Nanobody substitutions against a bacterial DUF3846 domain-containing protein

A phenylalanine on a strand of the target, a bacterial DUF3846 domain-containing protein, marked the site examined here. Around it lay other hydrophobic side chains, accessible backbone groups and several acidic residues. Every structure and binding effect below was computed, and none was measured.

Target sequence: MENENMIRVLKIEPGKMPYVKEIQNDLEGIQAEVEGLFECVYLENNCIAVVNEEGKINGMELNRRIGNDIIAGPFFICGDSEDGEFVSLTDKQAGMFTKDFNEIPVFTGKEPEAQPRMSFIGFKL

Starting nanobody sequence: QVQLVESGGGLVQAGGSLRLSCAASGITRPPRYMAWYRQDPGKQRALVARIWNRALIQYDDSVKGRFTISRDNAKNTVHLQMNSLKPEDTAVYYCNAQLRGTNDEYWGQGTQVTVSS

Predicted starting complex, target first:
Amino acid sequence: MENENMIRVLKIEPGKMPYVKEIQNDLEGIQAEVEGLFECVYLENNCIAVVNEEGKINGMELNRRIGNDIIAGPFFICGDSEDGEFVSLTDKQAGMFTKDFNEIPVFTGKEPEAQPRMSFIGFKL
Amino acid sequence: QVQLVESGGGLVQAGGSLRLSCAASGITRPPRYMAWYRQDPGKQRALVARIWNRALIQYDDSVKGRFTISRDNAKNTVHLQMNSLKPEDTAVYYCNAQLRGTNDEYWGQGTQVTVSS
């Protein structure tokens, strides 16, 4: 009974409305969805956005704002379990985030948040 | 107060092995992920390995097949087993963790690994 390890996520692509899809919940599947190495941004209610870690550095299309940042490239939203696993969204969660991200923003490319962050810090915070 | 404390660094001959350990304290539940980064003088920190869970592990290409990352959520520890060490592996290695429920990340103080030829 090995799981196909599929999870139901909300996929958000630049210039497109959000949509629900199932993805493979393994390294290959996740990296394919965000088109590279990924990192997580906490949203709310135990949900996370899984985004391309280097999207702005790699010049990907600007997609959506999350908090004080602009995300470049495709990303998805999923649940975050207590065990550190990515898990499926409930229908309620998918509906809520669809509403949050349904408006497709227009970016100038001059926003401060559109610039790659300096990742060299070399010390404890 | 969240703290990450590394141990296990040191001097080793090429071809040898080391096991790095990092313990997280001051947290109430396991971090979302734990990771090891390395830093060469004058360069940005670079990911060596990151472990989310047993099935979701990321490695830098230069260490695949030689290094193994593992974590023990009950003890909030992460380990890096470093085999077949090369002089190029010489660097300061930093433990890193991202907490759940926030976007907070924490870093250890670093541990020196030196591989002599």

Residues are numbered sequentially along each chain, not by an antibody convention. At the start, the nanobody's CDR2 loop covered that phenylalanine, Phe38, while CDR1 and CDR3 reached the target's Cys40 and its acidic stretch around Asp80 and Glu82. Each candidate was built from and compared with the parent sequence, meaning the best design up to that point.

Candidate 1. L56K and I57V, both in CDR2, lowered predicted affinity. The binder's Leu56 had rested against the target's Leu27, Ile30, Phe38 and Phe86, whereas lysine kept only Phe38, and the nanobody shifted. Position 57 grazed target Leu27 with either side chain. A charge facing a hydrophobic patch was the likelier cause, although the substitutions were not separated. The parent sequence was kept.

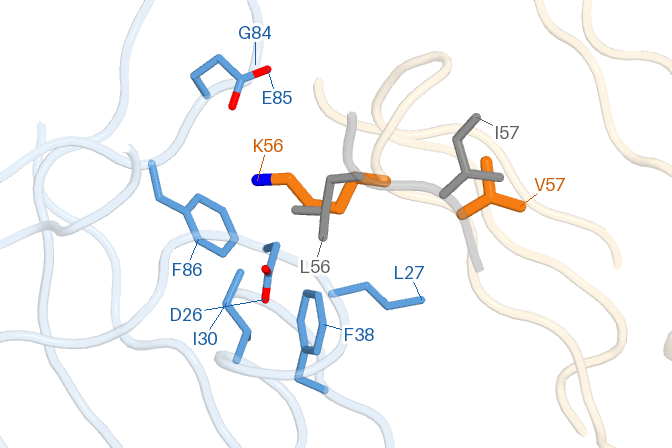
L56K and I57V near target Leu27, Ile30, Phe38 and Phe86, with old side chains in gray, new ones in orange and target residues in blue. Each close-up shows one of several predicted models, with close polar atoms joined by dashes; some don't hold up in repeat predictions, and the text doesn't count them.

Candidate 2. With Q58E in CDR2, predicted affinity was essentially unchanged. Glutamate lay against the target's Leu27 and Phe38 just as glutamine had. The two are nearly the same shape, which may have been what counted in this pose. The substitution was not adopted.

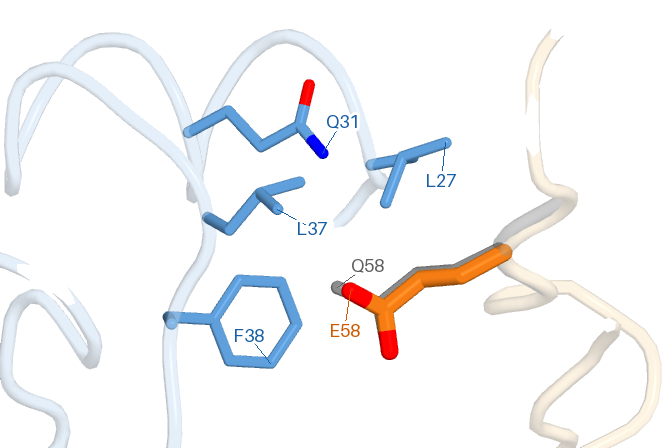
Q58E beside target Leu27, Gln31, Leu37 and Phe38.

Candidate 3. Predicted affinity was lower after R32Q in CDR1. The binder's Arg32 had leaned on target Cys40 and formed a salt bridge with Asp80. Shorter, neutral glutamine managed only a hydrogen bond to Asp80. A new contact between binder Trp107 and target Ile121 apparently did not make up for the lost charge pairing and packing, and Arg32 stayed.

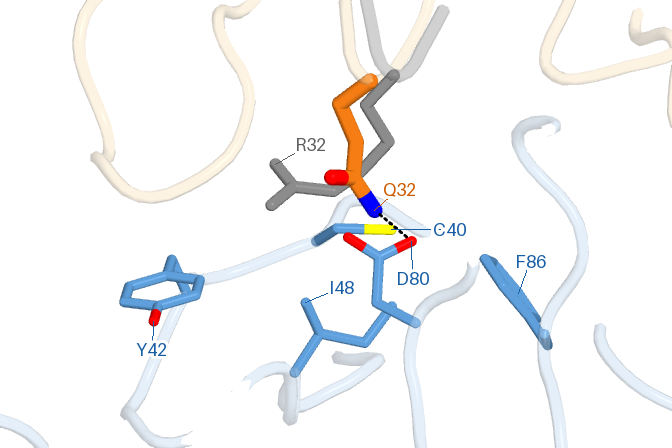
R32Q with target Cys40, Tyr42, Ile48, Asp80 and Phe86.

Candidate 4. The CDR2 pair N53H and R54N gave higher predicted affinity. Position 53 went from brushing the target's Gly84 and Glu85 to brushing Asp83. The binder's Arg54 had made no lasting contact, but Asn54 settled against target Glu85. Farther away, framework Gln44 gained contacts with target Ile57, Pro116 and Arg117, while binder Leu56 left Ile30, Phe38 and Phe86. The benefit may have come from this wider rearrangement and could not be assigned to either substitution alone. Both entered the parent sequence.

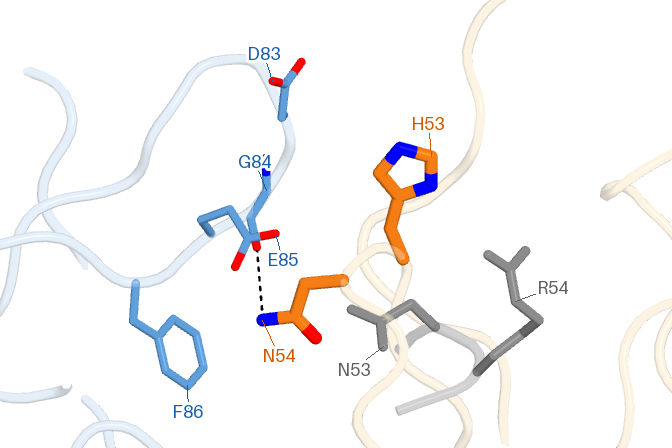
N53H and R54N near target Asp83, Gly84, Glu85 and Phe86, with the old binder superimposed on the new pose.

Candidate 5. Q58M reduced predicted affinity. In the new parent sequence, Gln58 both touched target Phe38 and hydrogen-bonded to its backbone. Methionine spread over Leu27, Leu37 and Phe38 but could not supply that bond. The nanobody moved, returning its Leu56 to target Ile30 and Phe86 and pulling its Gln44 away from Ile57, Pro116 and Arg117. A polar tip at position 58 seemed more useful than extra hydrophobic contact, and glutamine was retained.

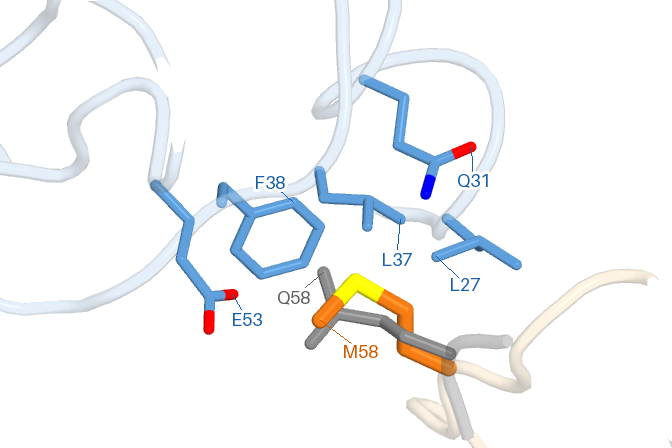
Q58M among target Leu27, Gln31, Leu37, Phe38 and Glu53.

Candidate 6. After T102F in CDR3, predicted affinity was much lower. Threonine and phenylalanine each only skimmed the target's Tyr42, so the ring gained nothing. Binder Arg100 lost its hydrogen bond to the backbone of target Glu82, and binder Gln44 lost touch with target Ile57. The bulky residue may have disturbed the loop, though the local contacts did not explain so large a drop. The candidate was discarded.

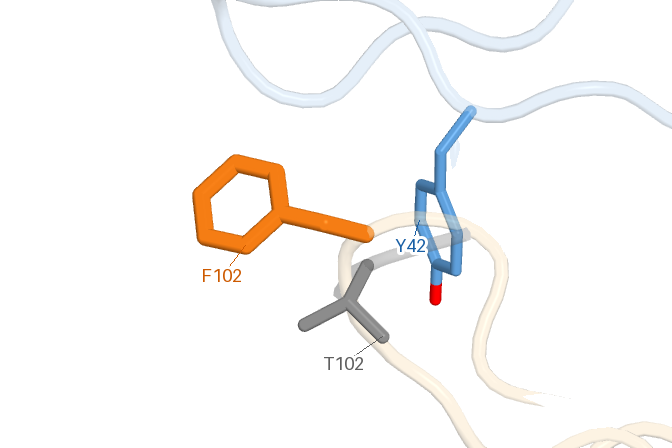
T102F next to target Tyr42.

Candidate 7. Combining R29Y in CDR1 with N54Y in CDR2 led to lower predicted affinity. The binder's Arg29 had formed a salt bridge with target Glu82, which tyrosine scarcely reached. Tyr54 gave up the contact with target Glu85 and found no stable replacement. The nanobody also repositioned, with its Leu56 regaining target Ile30 and Phe86 and its Gln44 losing its partners. Either tyrosine could have been responsible, and neither was kept.

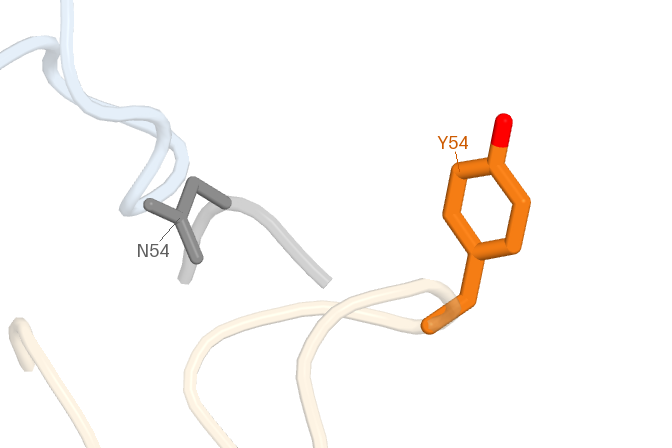
N54Y, with the old binder superimposed on the new pose and no target residue close enough to be drawn.

Candidate 8. N103D in CDR3 sharply lowered predicted affinity. Like asparagine, aspartate sat against the target's Val41 and Tyr42 and hydrogen-bonded to the Tyr42 backbone, so the immediate contacts offered no explanation. Elsewhere, binder Glu105 came close to target Glu39, and binder Gln44 lost Pro116 and Arg117. Extra negative charge may have been poorly suited to this acidic surface. Asn103 remained.

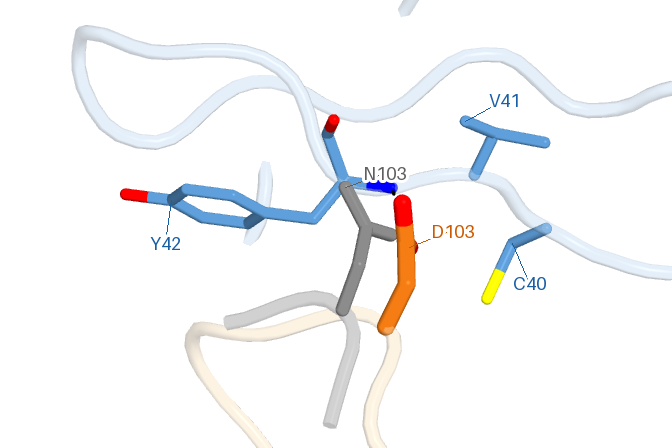
N103D alongside target Cys40, Val41 and Tyr42.

Candidate 9. Predicted affinity was also far lower with N103F. The asparagine had fitted against target Val41 and Tyr42, but with phenylalanine the complex could not be modelled reliably, so no new contacts could be trusted. Together with the aspartate result, this suggested a need for a small, neutral, polar side chain. The parent sequence stood.

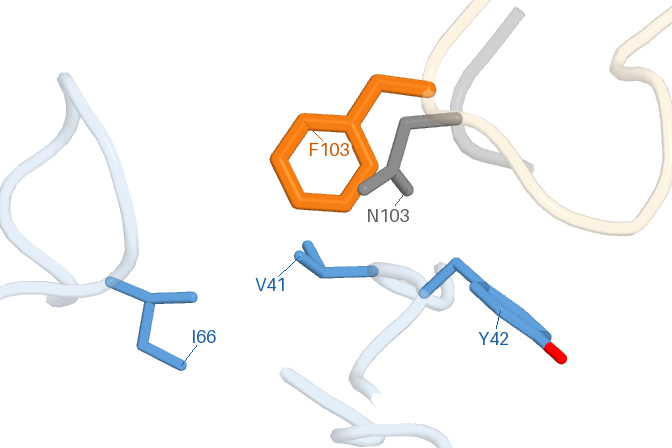
N103F near target Val41, Tyr42 and Ile66.

Candidate 10. W52F in CDR2 raised predicted affinity. Tryptophan had covered the target's Phe38, Glu39, Cys40 and Phe86, while the smaller ring touched just the phenylalanines. Binder Gln58 gained target Leu37, and binder Arg100 added a hydrogen bond to the Ser81 backbone and packing against Glu82, although Arg29 lost its salt bridge to Glu82. Phenylalanine plausibly preserved the aromatic contact while letting its neighbors sit better. It was carried into the parent sequence.

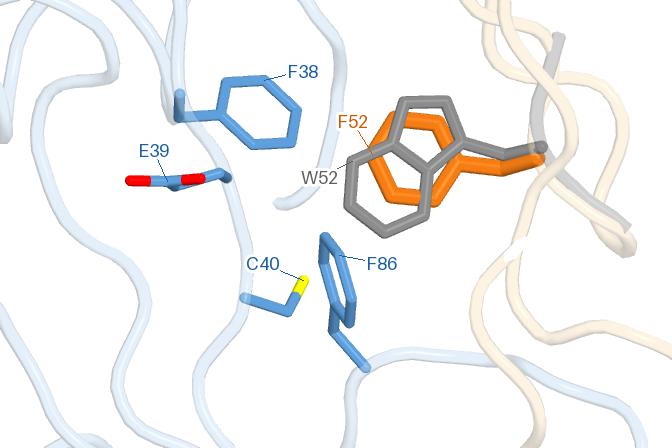
W52F with target Phe38, Glu39, Cys40 and Phe86.

Candidate 11. Y33V in CDR1 together with N103F in CDR3 left predicted affinity much lower. Binder Tyr33 had lightly touched target Glu39 and Cys40, and Asn103 had held its place at Val41 and Tyr42. No dependable binding arrangement emerged for the candidate. Since N103F alone had already done the same, little could be learned about Y33V. Both were dropped.

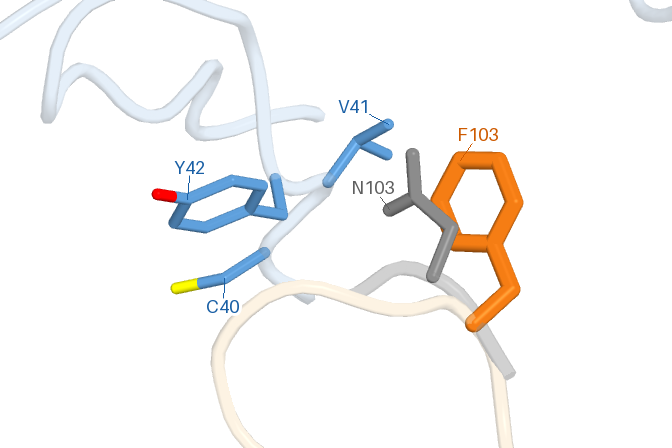
N103F beside target Cys40, Val41 and Tyr42.

Candidate 12. A steep fall in predicted affinity followed R100S in CDR3. The binder's Arg100 had formed a salt bridge with target Asp80, hydrogen-bonded to the backbones of Ser81 and Glu82, and lain along Glu82. Serine kept only a hydrogen bond to Glu82. Binder Gly101 gained a backbone hydrogen bond to Asp80, but this evidently could not replace arginine's reach and charge. Arg100 was preserved.

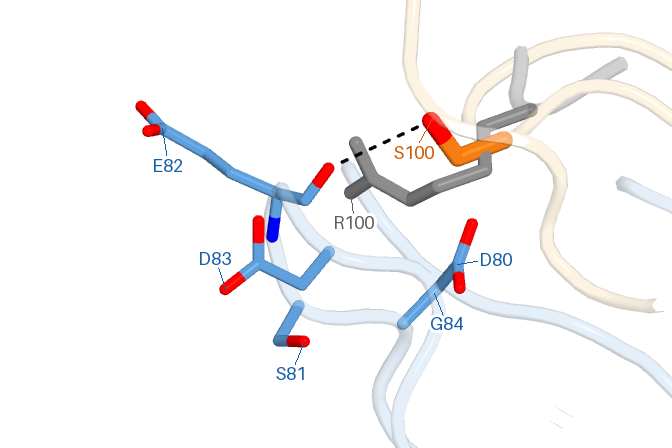
R100S by the target stretch from Asp80 to Gly84.

Candidate 13. Predicted affinity was higher with R50N in CDR2. Arginine had made a salt bridge with target Glu53 and a hydrogen bond to the Phe38 backbone, whereas asparagine hardly met Phe38. The only new interaction was a hydrogen bond from binder Gln58 to target Gln31. The contacts did not readily account for the gain, but the long arginine may have been crowded or costly to bury. This candidate became the parent sequence.

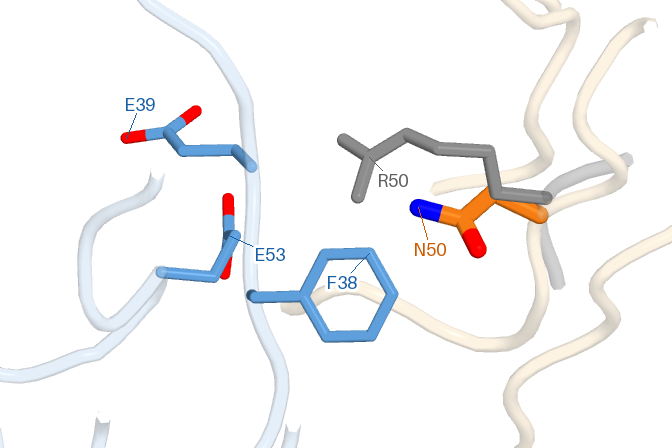
R50N near target Phe38, Glu39 and Glu53.

Candidate 14. Q58F produced far lower predicted affinity. Glutamine had hydrogen-bonded to target Gln31 and the Phe38 backbone while touching Leu37 and Phe38. Phenylalanine met only Leu27 and Leu37. The nanobody was displaced, separating its Tyr37 from target Glu53 and its Arg32 from Ile48. As with methionine, a nonpolar side chain seemed unable to hold the pose, so Gln58 stayed.

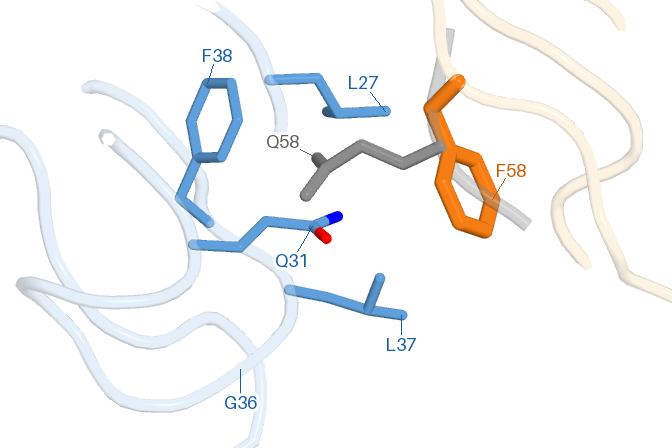
Q58F among target Leu27, Gln31, Gly36, Leu37 and Phe38.

Candidate 15. N50S left predicted affinity about level. Serine lost asparagine's faint contact with target Phe38, and binder Arg32 no longer touched target Ile48. This fitted the idea that position 50 had benefited from losing arginine rather than from any bond made by asparagine. The parent sequence was unchanged.

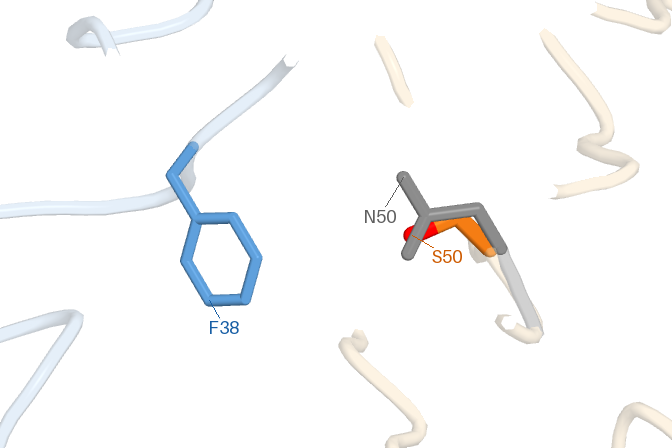
N50S and target Phe38.

The best design overall was candidate 13, carrying R50N, W52F, N53H and R54N, all in CDR2. Its predicted affinity was far higher than that of the starting nanobody, and its interface was modelled with confidence.

Final nanobody sequence: QVQLVESGGGLVQAGGSLRLSCAASGITRPPRYMAWYRQDPGKQRALVANIFHNALIQYDDSVKGRFTISRDNAKNTVHLQMNSLKPEDTAVYYCNAQLRGTNDEYWGQGTQVTVSS

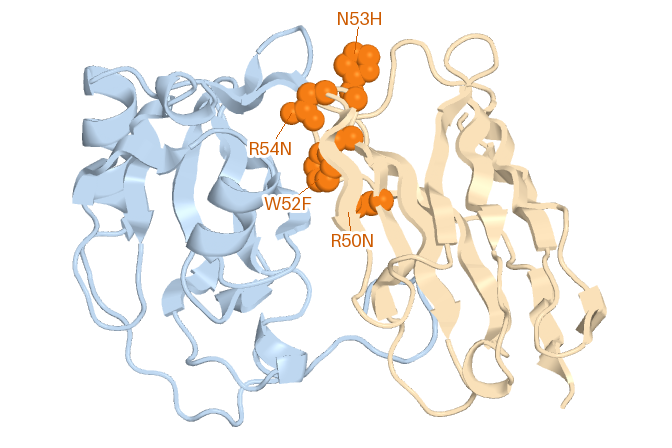
The final complex, with the target in pale blue, the binder in pale orange and side chains that differ from the start as orange spheres.

For this target, the predictions favored arginines at binder positions 32 and 100 facing Asp80, a neutral asparagine at 103 against Val41 and the Tyr42 backbone, and a polar glutamine at 58 for Gln31 and the Phe38 backbone. They preferred phenylalanine to tryptophan at 52, over target Phe38 and Phe86, and a small polar residue to arginine at 50. His53 with Asn54 was supported only as a pair, and the case for leucine at 56 also rested on a double substitution. Binder Gln98, bonded to the Cys40 backbone, and framework Tyr37, Gln44 and Leu47 completed the interface but were never varied. The changes to avoid, by these predictions, were short neutral replacements for Arg32 or Arg100, large nonpolar residues at 58, 102 or 103, and a negative charge at 103.